Q: The target is a PIN domain-containing protein from Halobacteria: MSRYTADGVAMARYLIDRLPPAVDELFERAEQGIDVIEAPTVTVSEAIWTTVNKKEIAGVTVDTTPNAVLRGLVNDGPVQIAPADEQDLAVAGSLIDHYTLHDALLIANHRVRGTEAVITKDEAFASEATVWR

The starting design is an antibody Fv, numbered sequentially along each chain: VH: EVQLQESGPSLVKPSQTLSLTCSVTGDSIRLKLLSWIRKFPGNKLEYMGYINNKVGTAYHPSLKSRISITRDTSKNQHYLQLSSVTTEDTATYYCANDHMEYWGEGTLVTVSA VL: DIVLTQSPATLSVTPGDSVSLSCRASQSISDNLHWYQQKSHESPRLLIKYATQLVSGIPSRFSGSGSGTDFTLSINSVETEDFGMYFCQQDYIYPFTFGGGTKLEIK

The predicted pose of the binder on its target:
Amino acid sequence: MSRYTADGVAMARYLIDRLPPAVDELFERAEQGIDVIEAPTVTVSEAIWTTVNKKEIAGVTVDTTPNAVLRGLVNDGPVQIAPADEQDLAVAGSLIDHYTLHDALLIANHRVRGTEAVITKDEAFASEATVWR
Amino acid sequence: EVQLQESGPSLVKPSQTLSLTCSVTGDSIRLKLLSWIRKFPGNKLEYMGYINNKVGTAYHPSLKSRISITRDTSKNQHYLQLSSVTTEDTATYYCANDHMEYWGEGTLVTVSA
Amino acid sequence: DIVLTQSPATLSVTPGDSVSLSCRASQSISDNLHWYQQKSHESPRLLIKYATQLVSGIPSRFSGSGSGTDFTLSINSVETEDFGMYFCQQDYIYPFTFGGGTKLEIK
């Protein structure tokens, strides 16, 4: 059983079926309970904000509500929320000189939770194990 | 296994709305996404769009002003509406599941005065 | 929009021949290229997904290769049931597009 940390873009892409093949397979395995996809509250909130406020993502029309997004990701979907705690904040604090606040919190959650990789399109995370293909 | 069947009128007049139904039976795990595709005379295929079981609906840009893809999960049915049709919309219309692994039999729609 | 160019348009062969069908994308589409067969009066049938992955139930004489812009569908020892149209399709960038097709016909 492998565990991964998802960023907001990955979760938005999941909701509209626009994931790259390897990432799509990870989400399918998580839907089946074979692997685990975690996300910190900040990236889940980002996914909600993006899908509700953008009318179109990657050429796909999105007209939805916050509750529908949360249901699709968490209640009926494969994502498990991994809330930040004091350890997350301490690690994020050491990162804010080099990353935005959102990215620092994402990386911190990944490190504190000990997940195998961050599911992210962002190449700026080169020092972390990442998955996007 | 998934089984799909298109139904609707075979003849539509120009300027009217083409309405088709895709009835779906079988394994719901293979029904996370439903696509509509059409084949024009001359073997040219066009991907028209999809609706998924989450929050996404995608339309071909050239059809975006005229197309609507919807669903009724209680009936296991998906719908295609294409408004303001012309003779250039004459084609065989298919629905297909996830990754277009299973296709319906197709239904020929002729747009003619 | 990504244009998929299939060649040749028609390929005339004798059963038992081995053939290769080409699909070329106007820009890189990674491995997001899929191959379909369509026989007369039938619906399309998925053969190969993600350039190289043979779909369950498809005969092993079919194989796919390539990535990026140049893709090939190969049929080792064509059988009489293989005659028909072959289409490539990409789902890398929306809108998804199909190639113009290659007709495989008996010589």
């Amino acid at each position: 059983m492998s565990r991964y940390t998802a960023d907001g873009v990955a979760m938005a892409r999941y909701l509209i079926d626009r994931l790259p093949p390897a990432v799509d397979e990870l989400f399918e395995r998580a839907e089946q309970g074979i692997d685990v996809i975690e996300a910190p509250t900040v990236t889940v909130s980002e996914a909600i904000w993006t899908t509700v406020n953008k009318k179109e993502i990657a050429g796909v029309t999105v007209d939805t509500t916050p509750n529908a997004v949360l249901r699709g990701l968490v209640n009926d979907g494969p994502v498990q929320i991994a809330p930040a705690d004091e350890q997350d904040l301490a690690v994020a604090g050491s990162l804010i000189d080099h990353y935005t606040l959102h990215d620092a919190l994402l990386i911190a959650n990944h490190r504190v939770r000990g997940t195998e990789a961050v599911i992210t399109k962002d190449e700026a995370f080169a020092s972390e194990a990442t998955v996007w293909r | 296994e998934v089984q799909l069947q298109e139904s609707g009128p075979s003849l539509v007049k120009p300027s009217q709305t083409l309405s088709l139904t895709c009835s779906v039976t079988g394994d719901s795990i293979r029904l996370k996404l439903l696509s509509w595709i059409r084949k024009f005379p001359g073997n040219k295929l066009e991907y028209m769009g999809y609706i998924n079981n989450k929050v996404g609906t995608a339309y071909h840009p050239s059809l975006k002003s005229r197309i609507s893809i919807t669903r009724d999960t209680s009936k296991n049915q998906h719908y295609l509406q294409l408004s303001s049709v012309t003779t250039e919309d004459t084609a065989t219309y298919y629905c297909a599941n996830d990754h277009m692994e299973y296709w319906g039999e197709g239904t020929l729609v002729t747009v003619s005065a | 929009d990504i244009v998929l160019t299939q060649s040749p348009a028609t390929l005339s062969v004798t059963p038992g021949d081995s053939v290769s069908l080409s699909c070329r994308a106007s820009q890189s589409i990674s491995d997001n290229l899929h191959w379909y067969q369509q026989k007369s009066h039938e619906s399309p049938r998925l053969l190969i997904k993600y350039a190289t992955q043979l779909v369950s139930g498809i005969p092993s004489r079919f194989s796919g290769s390539g990535s990026g812009t140049d893709f090939t569908l190969s049929i080792n020892s064509v059988e009489t049931e293989d005659f028909g149209m072959y289409f490539c399709q990409q789902d890398y960038i929306y809108p998804f597009t199909f190639g113009g097709g290659t007709k495989l016909e008996i010589k």

How does it sit on the target?

A: All structures and binding effects here are computed, not measured. Heavy CDR-H2 makes most of the contact, lying against target Y14 to D17 and the loop around target V60. Light CDR-L3 meets target R18, and light Y50 rests on target P21. Heavy K32 and K64 form salt bridges with target E31 and E56, respectively. This design is the template until a variant improves on it.

Q: What happens with K to I at heavy position 54, T to L at heavy 57 and Y to V at light 50?

A: Predicted binding is much weaker, with no reliable pose. Isoleucine cannot keep heavy K54's salt bridge to target D17, and valine offers target P21 less surface than tyrosine. Heavy T57 bonds to target T61 through its backbone, so that change is harder to interpret.

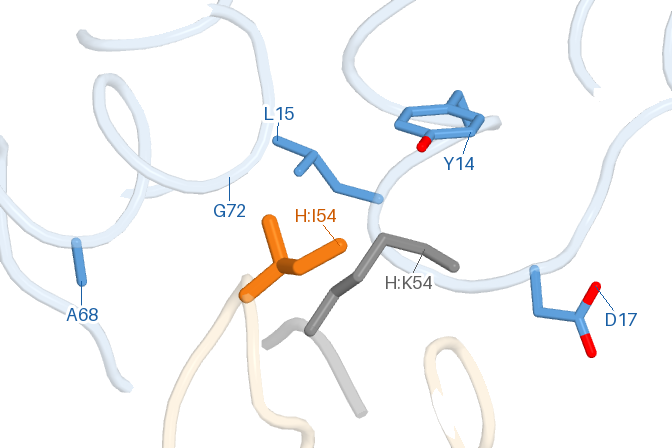
K to I at heavy 54 near target Y14, L15 and D17, with the old side chain gray, the new one orange and target residues blue. Only one of the repeated predictions is pictured each time, with dashes for its possible hydrogen bonds; the text goes by what most predictions agree on, which may be fewer bonds.

Q: And F to Y at light position 96?

A: Computed binding goes down sharply. Light F96, in CDR-L3, lies against target R18. Tyrosine adds only a hydroxyl, which suggests little room for a polar group there, though the variant cannot be placed with confidence.

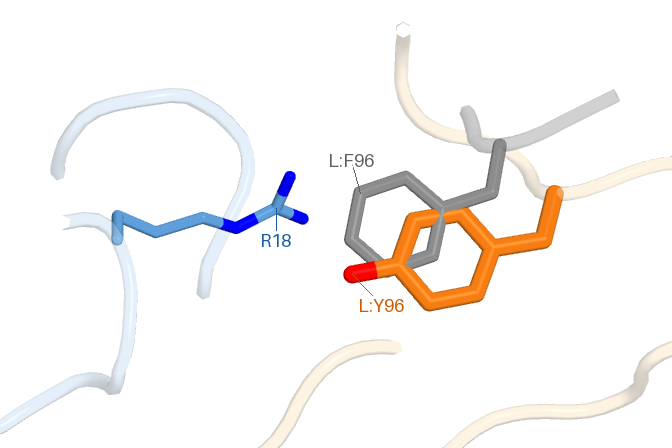
F to Y at light 96, beside target R18.

Q: What about L to I at heavy position 33, K to S at heavy 54 and Y to W at light 94?

A: These are expected to hurt badly. In the template, heavy L33 and K54 both engage target D17, while light Y94 grazes target R18, A58 and G59. Serine gives up charge and reach, and tryptophan adds bulk, but no dependable pose shows which change matters.

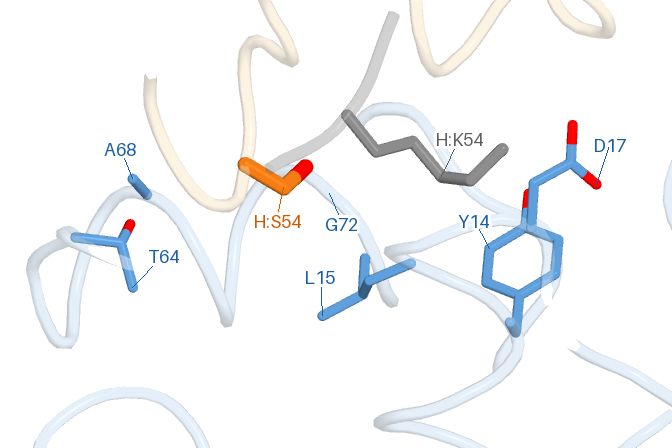
K to S at heavy 54, with target Y14, L15 and D17.

Q: How do Y to I at light position 50 and Y to P at light 94 fare?

A: The pair is predicted to weaken binding. Light P94 settles against target R18, but light I50, in CDR-L2, hardly reaches target P21. Aromatic rings stack well on proline, so losing that ring may outweigh the new contact.

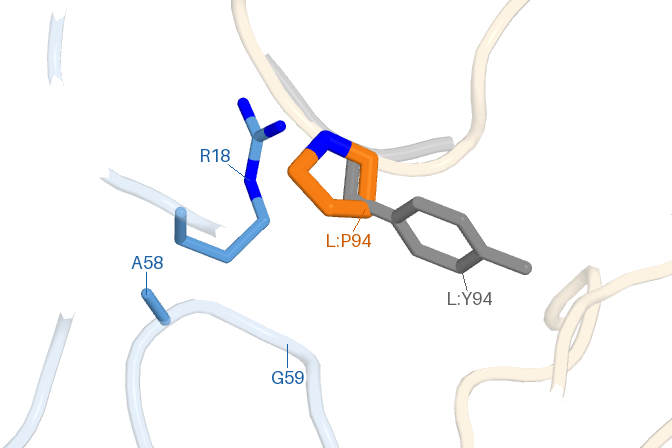
Y to P at light 94, with target R18, A58 and G59.

Q: What of A to V at heavy position 58, Y to K at light 50 and Y to F at light 92?

A: Predicted binding is far weaker, and the pose is uncertain. Valine may crowd target V60, where alanine fits, and lysine removes the ring from target P21. Light Y92 bonds to target R18 through its backbone, which phenylalanine could in principle still do.

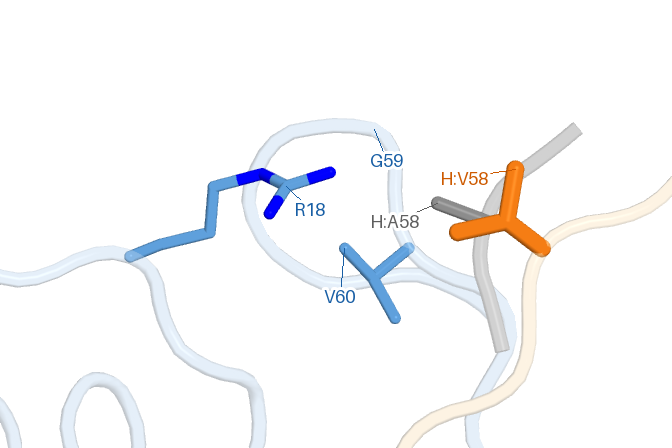
A to V at heavy 58, with target R18, G59 and V60.

Q: And N to G at heavy position 52 with F to L at light 96?

A: Computed binding goes down steeply, leaving no trustworthy pose. Glycine lacks the amide of heavy N52, a residue that hydrogen-bonds to target D17 and the target L15 backbone. Leucine takes away the flat face against target R18. Either loss could contribute.

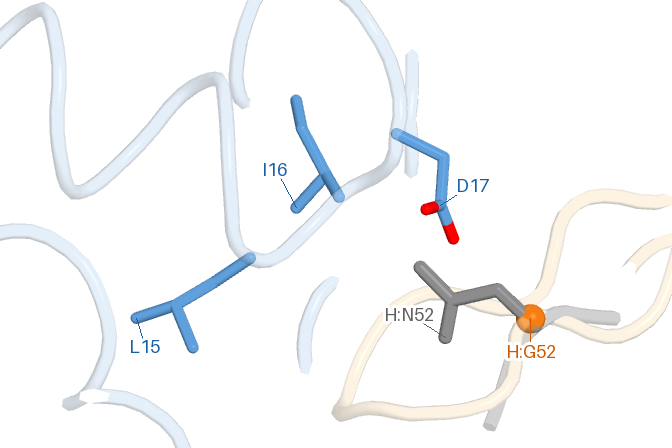
N to G at heavy 52, with target L15, I16 and D17.

Q: What do V to W at heavy position 55 and Y to M at light 50 do?

A: They are predicted to weaken binding greatly. Heavy V55 nestles against target L15 and T64, where tryptophan may be too large, and methionine gives target P21 no ring. Without a settled pose, both remain inferences.

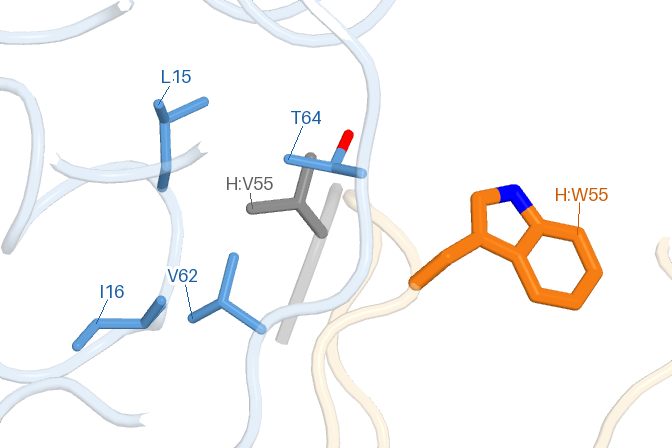
V to W at heavy 55, laid onto the template's pose, with target L15, I16, V62 and T64.

Q: How about L to R at heavy position 33 and K to I at heavy 54?

A: Predicted binding is much weaker. Both original residues touch target D17. Arginine might seem able to replace the lysine's salt bridge, but no convincing pose emerges to support that exchange.

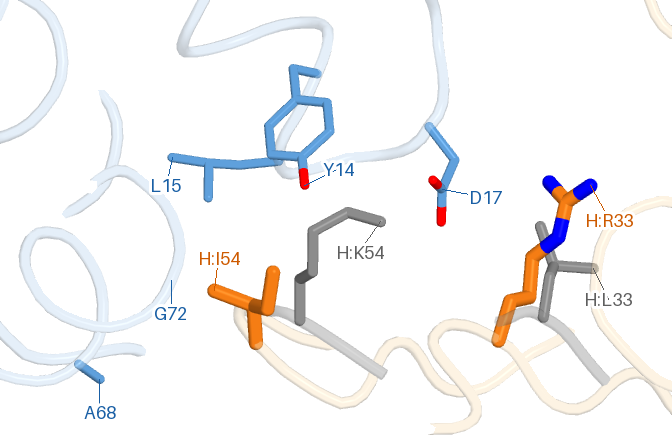
K to I at heavy 54 and L to R at heavy 33, with target Y14, L15 and D17.

Q: And Y to E at light position 92?

A: Computed binding goes up, and this variant becomes the template. The backbone hydrogen bond to target R18 gives way to a salt bridge with target R133. An acid in this part of CDR-L3 probably benefits from that nearby positive charge.

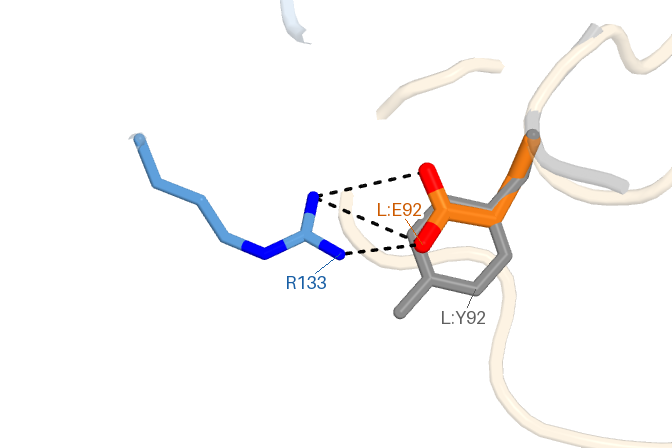
Y to E at light 92, beside target R133.

Q: What about I to L at heavy position 29 and V to L at heavy 55?

A: Together they are expected to hurt. Heavy L55 keeps the contacts with target L15 and T64, reaches target A68 and V69, and adds a backbone hydrogen bond to target L15. Heavy 29, in CDR-H1, has no lasting target contact either way. The contacts do not explain the decline.

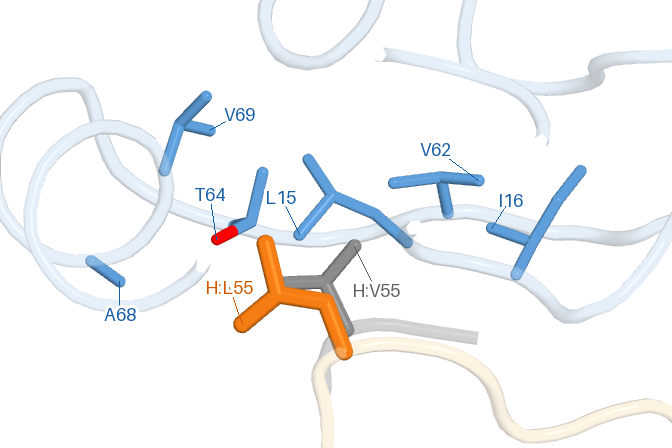
V to L at heavy 55, with target L15, T64, A68 and V69.

Q: What happens with N to A at heavy position 52, V to L at heavy 55 and H to R at heavy 99?

A: Predicted binding is stronger, and all three join the template. In CDR-H3, heavy H99 only brushes target D24, whereas the longer, charged arginine forms a salt bridge with it and bonds to the target L19 backbone. Heavy A52 trades hydrogen bonds for packing against target I16 and D17. Heavy L55 again bonds to target L15, and now reaches target T51 and V62.

Elsewhere, heavy R30 gains salt bridges to target D24 and E28, and heavy K32 meets target D17, while heavy K54 loses its bridge to that aspartate. No single change can take the credit, and leucine at heavy 55 appears in both a gain and a loss.

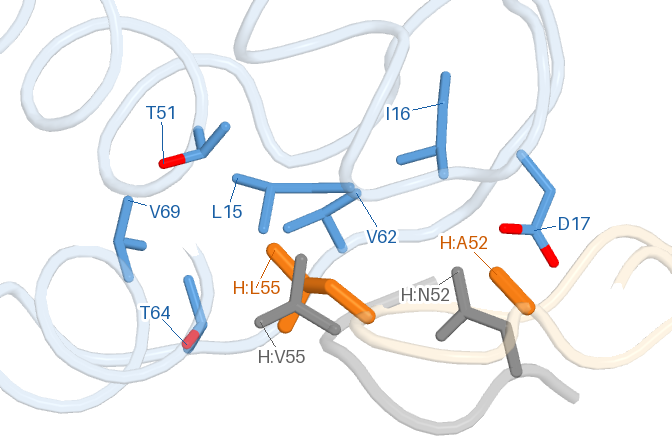
V to L at heavy 55 and N to A at heavy 52, with target L15, I16, D17, T51, V62 and T64.

Q: And L to I at heavy position 55, A to P at heavy 58 and N to G at light 32?

A: Computed binding goes down a long way, with no clear pose. Isoleucine branches nearer the backbone and may fit poorly against target L15 and V62. Proline may distort CDR-H2 beside target V60, and glycine removes the CDR-L1 side chain that bonds to target R133.

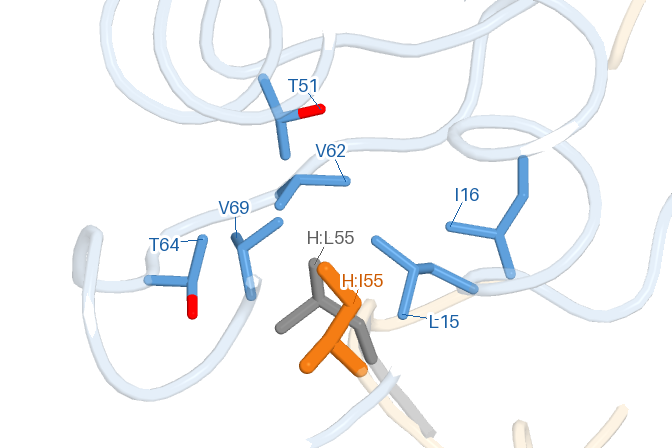
L to I at heavy 55, with target L15, T51, V62 and T64.

Q: What does Y to E at heavy position 50 do?

A: It is predicted to weaken binding severely. This CDR-H2 tyrosine hydrogen-bonds to the target I16 backbone and lies against target R18 and V60. The variant has no reliable pose, suggesting that a charge complementary to arginine cannot replace the ring and hydroxyl.

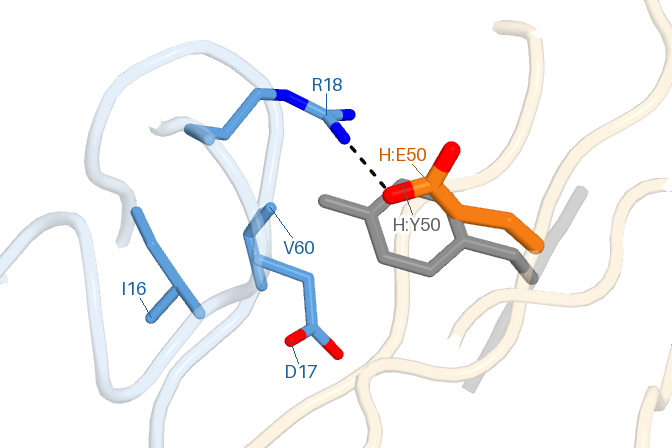
Y to E at heavy 50, with target I16, R18 and V60.

Q: How do R to Y at heavy position 30, Y to D at heavy 50 and N to H at heavy 53 fare?

A: Predicted binding is far weaker, and the placement is unresolved. Heavy 50 again loses its ring, and heavy 30 loses the charge that pairs with target D24 and E28. Heavy N53 bonds to target D17 through its backbone, so histidine's effect is less clear.

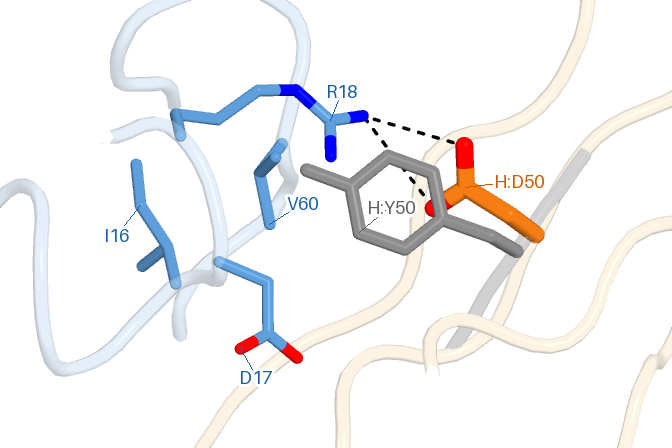
Y to D at heavy 50, with target I16, R18 and V60.

Q: What of N to Y at light position 32 and Y to F at light 94?

A: These are expected to help, and both enter the template. Light 32 gives up its hydrogen bond to target R133 and just skims target P20 and P21. Light F94 lies against target G59, as the tyrosine does. Shedding the hydroxyl may suit that spot, but the contacts offer no clear explanation.

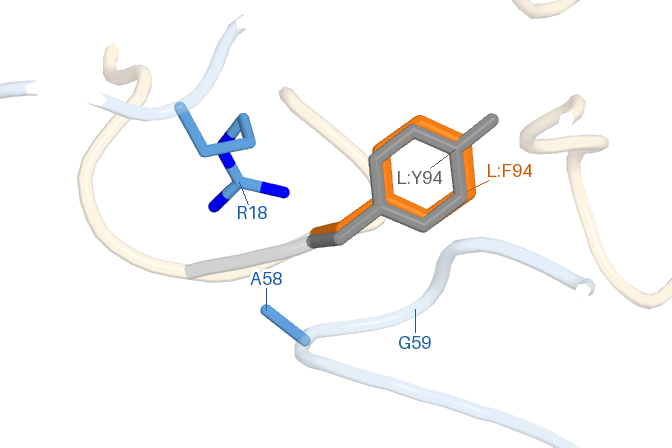
Y to F at light 94, with target R18, A58 and G59.

Q: And L to T at heavy position 31, L to H at heavy 33 and A to S at heavy 52?

A: Computed binding goes down sharply. Heavy 31 loses a faint touch on target D17, and heavy H33 bonds to that aspartate through its side chain instead of its backbone. Heavy S52 bonds to the target L15 backbone and stays against target I16, but leaves target D17. Nearby, heavy N53 and K54 lose hydrogen bonds to target D17 and D76, respectively, and heavy L55 leaves target T51. The new polar groups may unsettle CDR-H2.

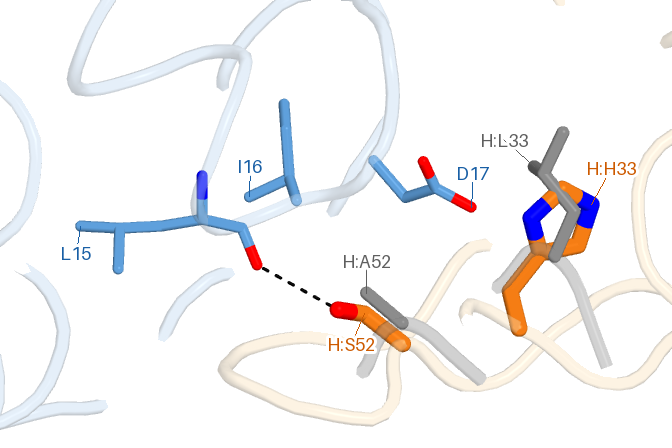
A to S at heavy 52 and L to H at heavy 33, with target L15, I16 and D17.

Q: Which design is best overall?

A: The template carrying heavy A52, L55 and R99 with light Y32, E92 and F94. Its predicted binding is much stronger than the starting design's, and its interface is modelled with confidence: VH: EVQLQESGPSLVKPSQTLSLTCSVTGDSIRLKLLSWIRKFPGNKLEYMGYIANKLGTAYHPSLKSRISITRDTSKNQHYLQLSSVTTEDTATYYCANDRMEYWGEGTLVTVSA VL: DIVLTQSPATLSVTPGDSVSLSCRASQSISDYLHWYQQKSHESPRLLIKYATQLVSGIPSRFSGSGSGTDFTLSINSVETEDFGMYFCQQDEIFPFTFGGGTKLEIK

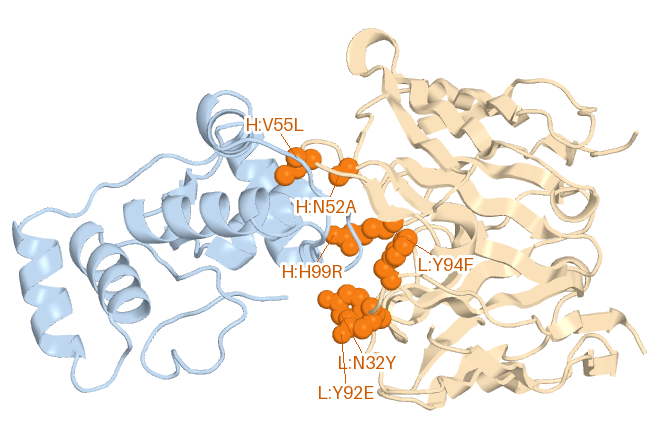
The whole final complex, with the target pale blue, the binder pale orange and side chains that differ from the start as orange spheres.

Q: What does this target want from a binder?

A: The predictions favor close packing around target Y14 to R18 and the V60 loop. The clearest evidence supports tyrosine at heavy 50 and phenylalanine at light 96, both against target R18. An acid at light 92 is also favored, though its bridge to target R133 is not evident in the final interface.

Less certainly, because the changes come in groups, they favor leucines at heavy 33 and 55, a small alanine at heavy 52 and 58, a long lysine at heavy 54, and aromatic rings at light 32, 50 and 94. Positive side chains at heavy 30, 32 and 99 match the acidic patch of target D24 and E28.

They argue against an acid at heavy 50 or a hydroxyl at light 96 and, more tentatively, against great bulk at heavy 55, polar replacements at heavy 33, or removing the ring beside target P21.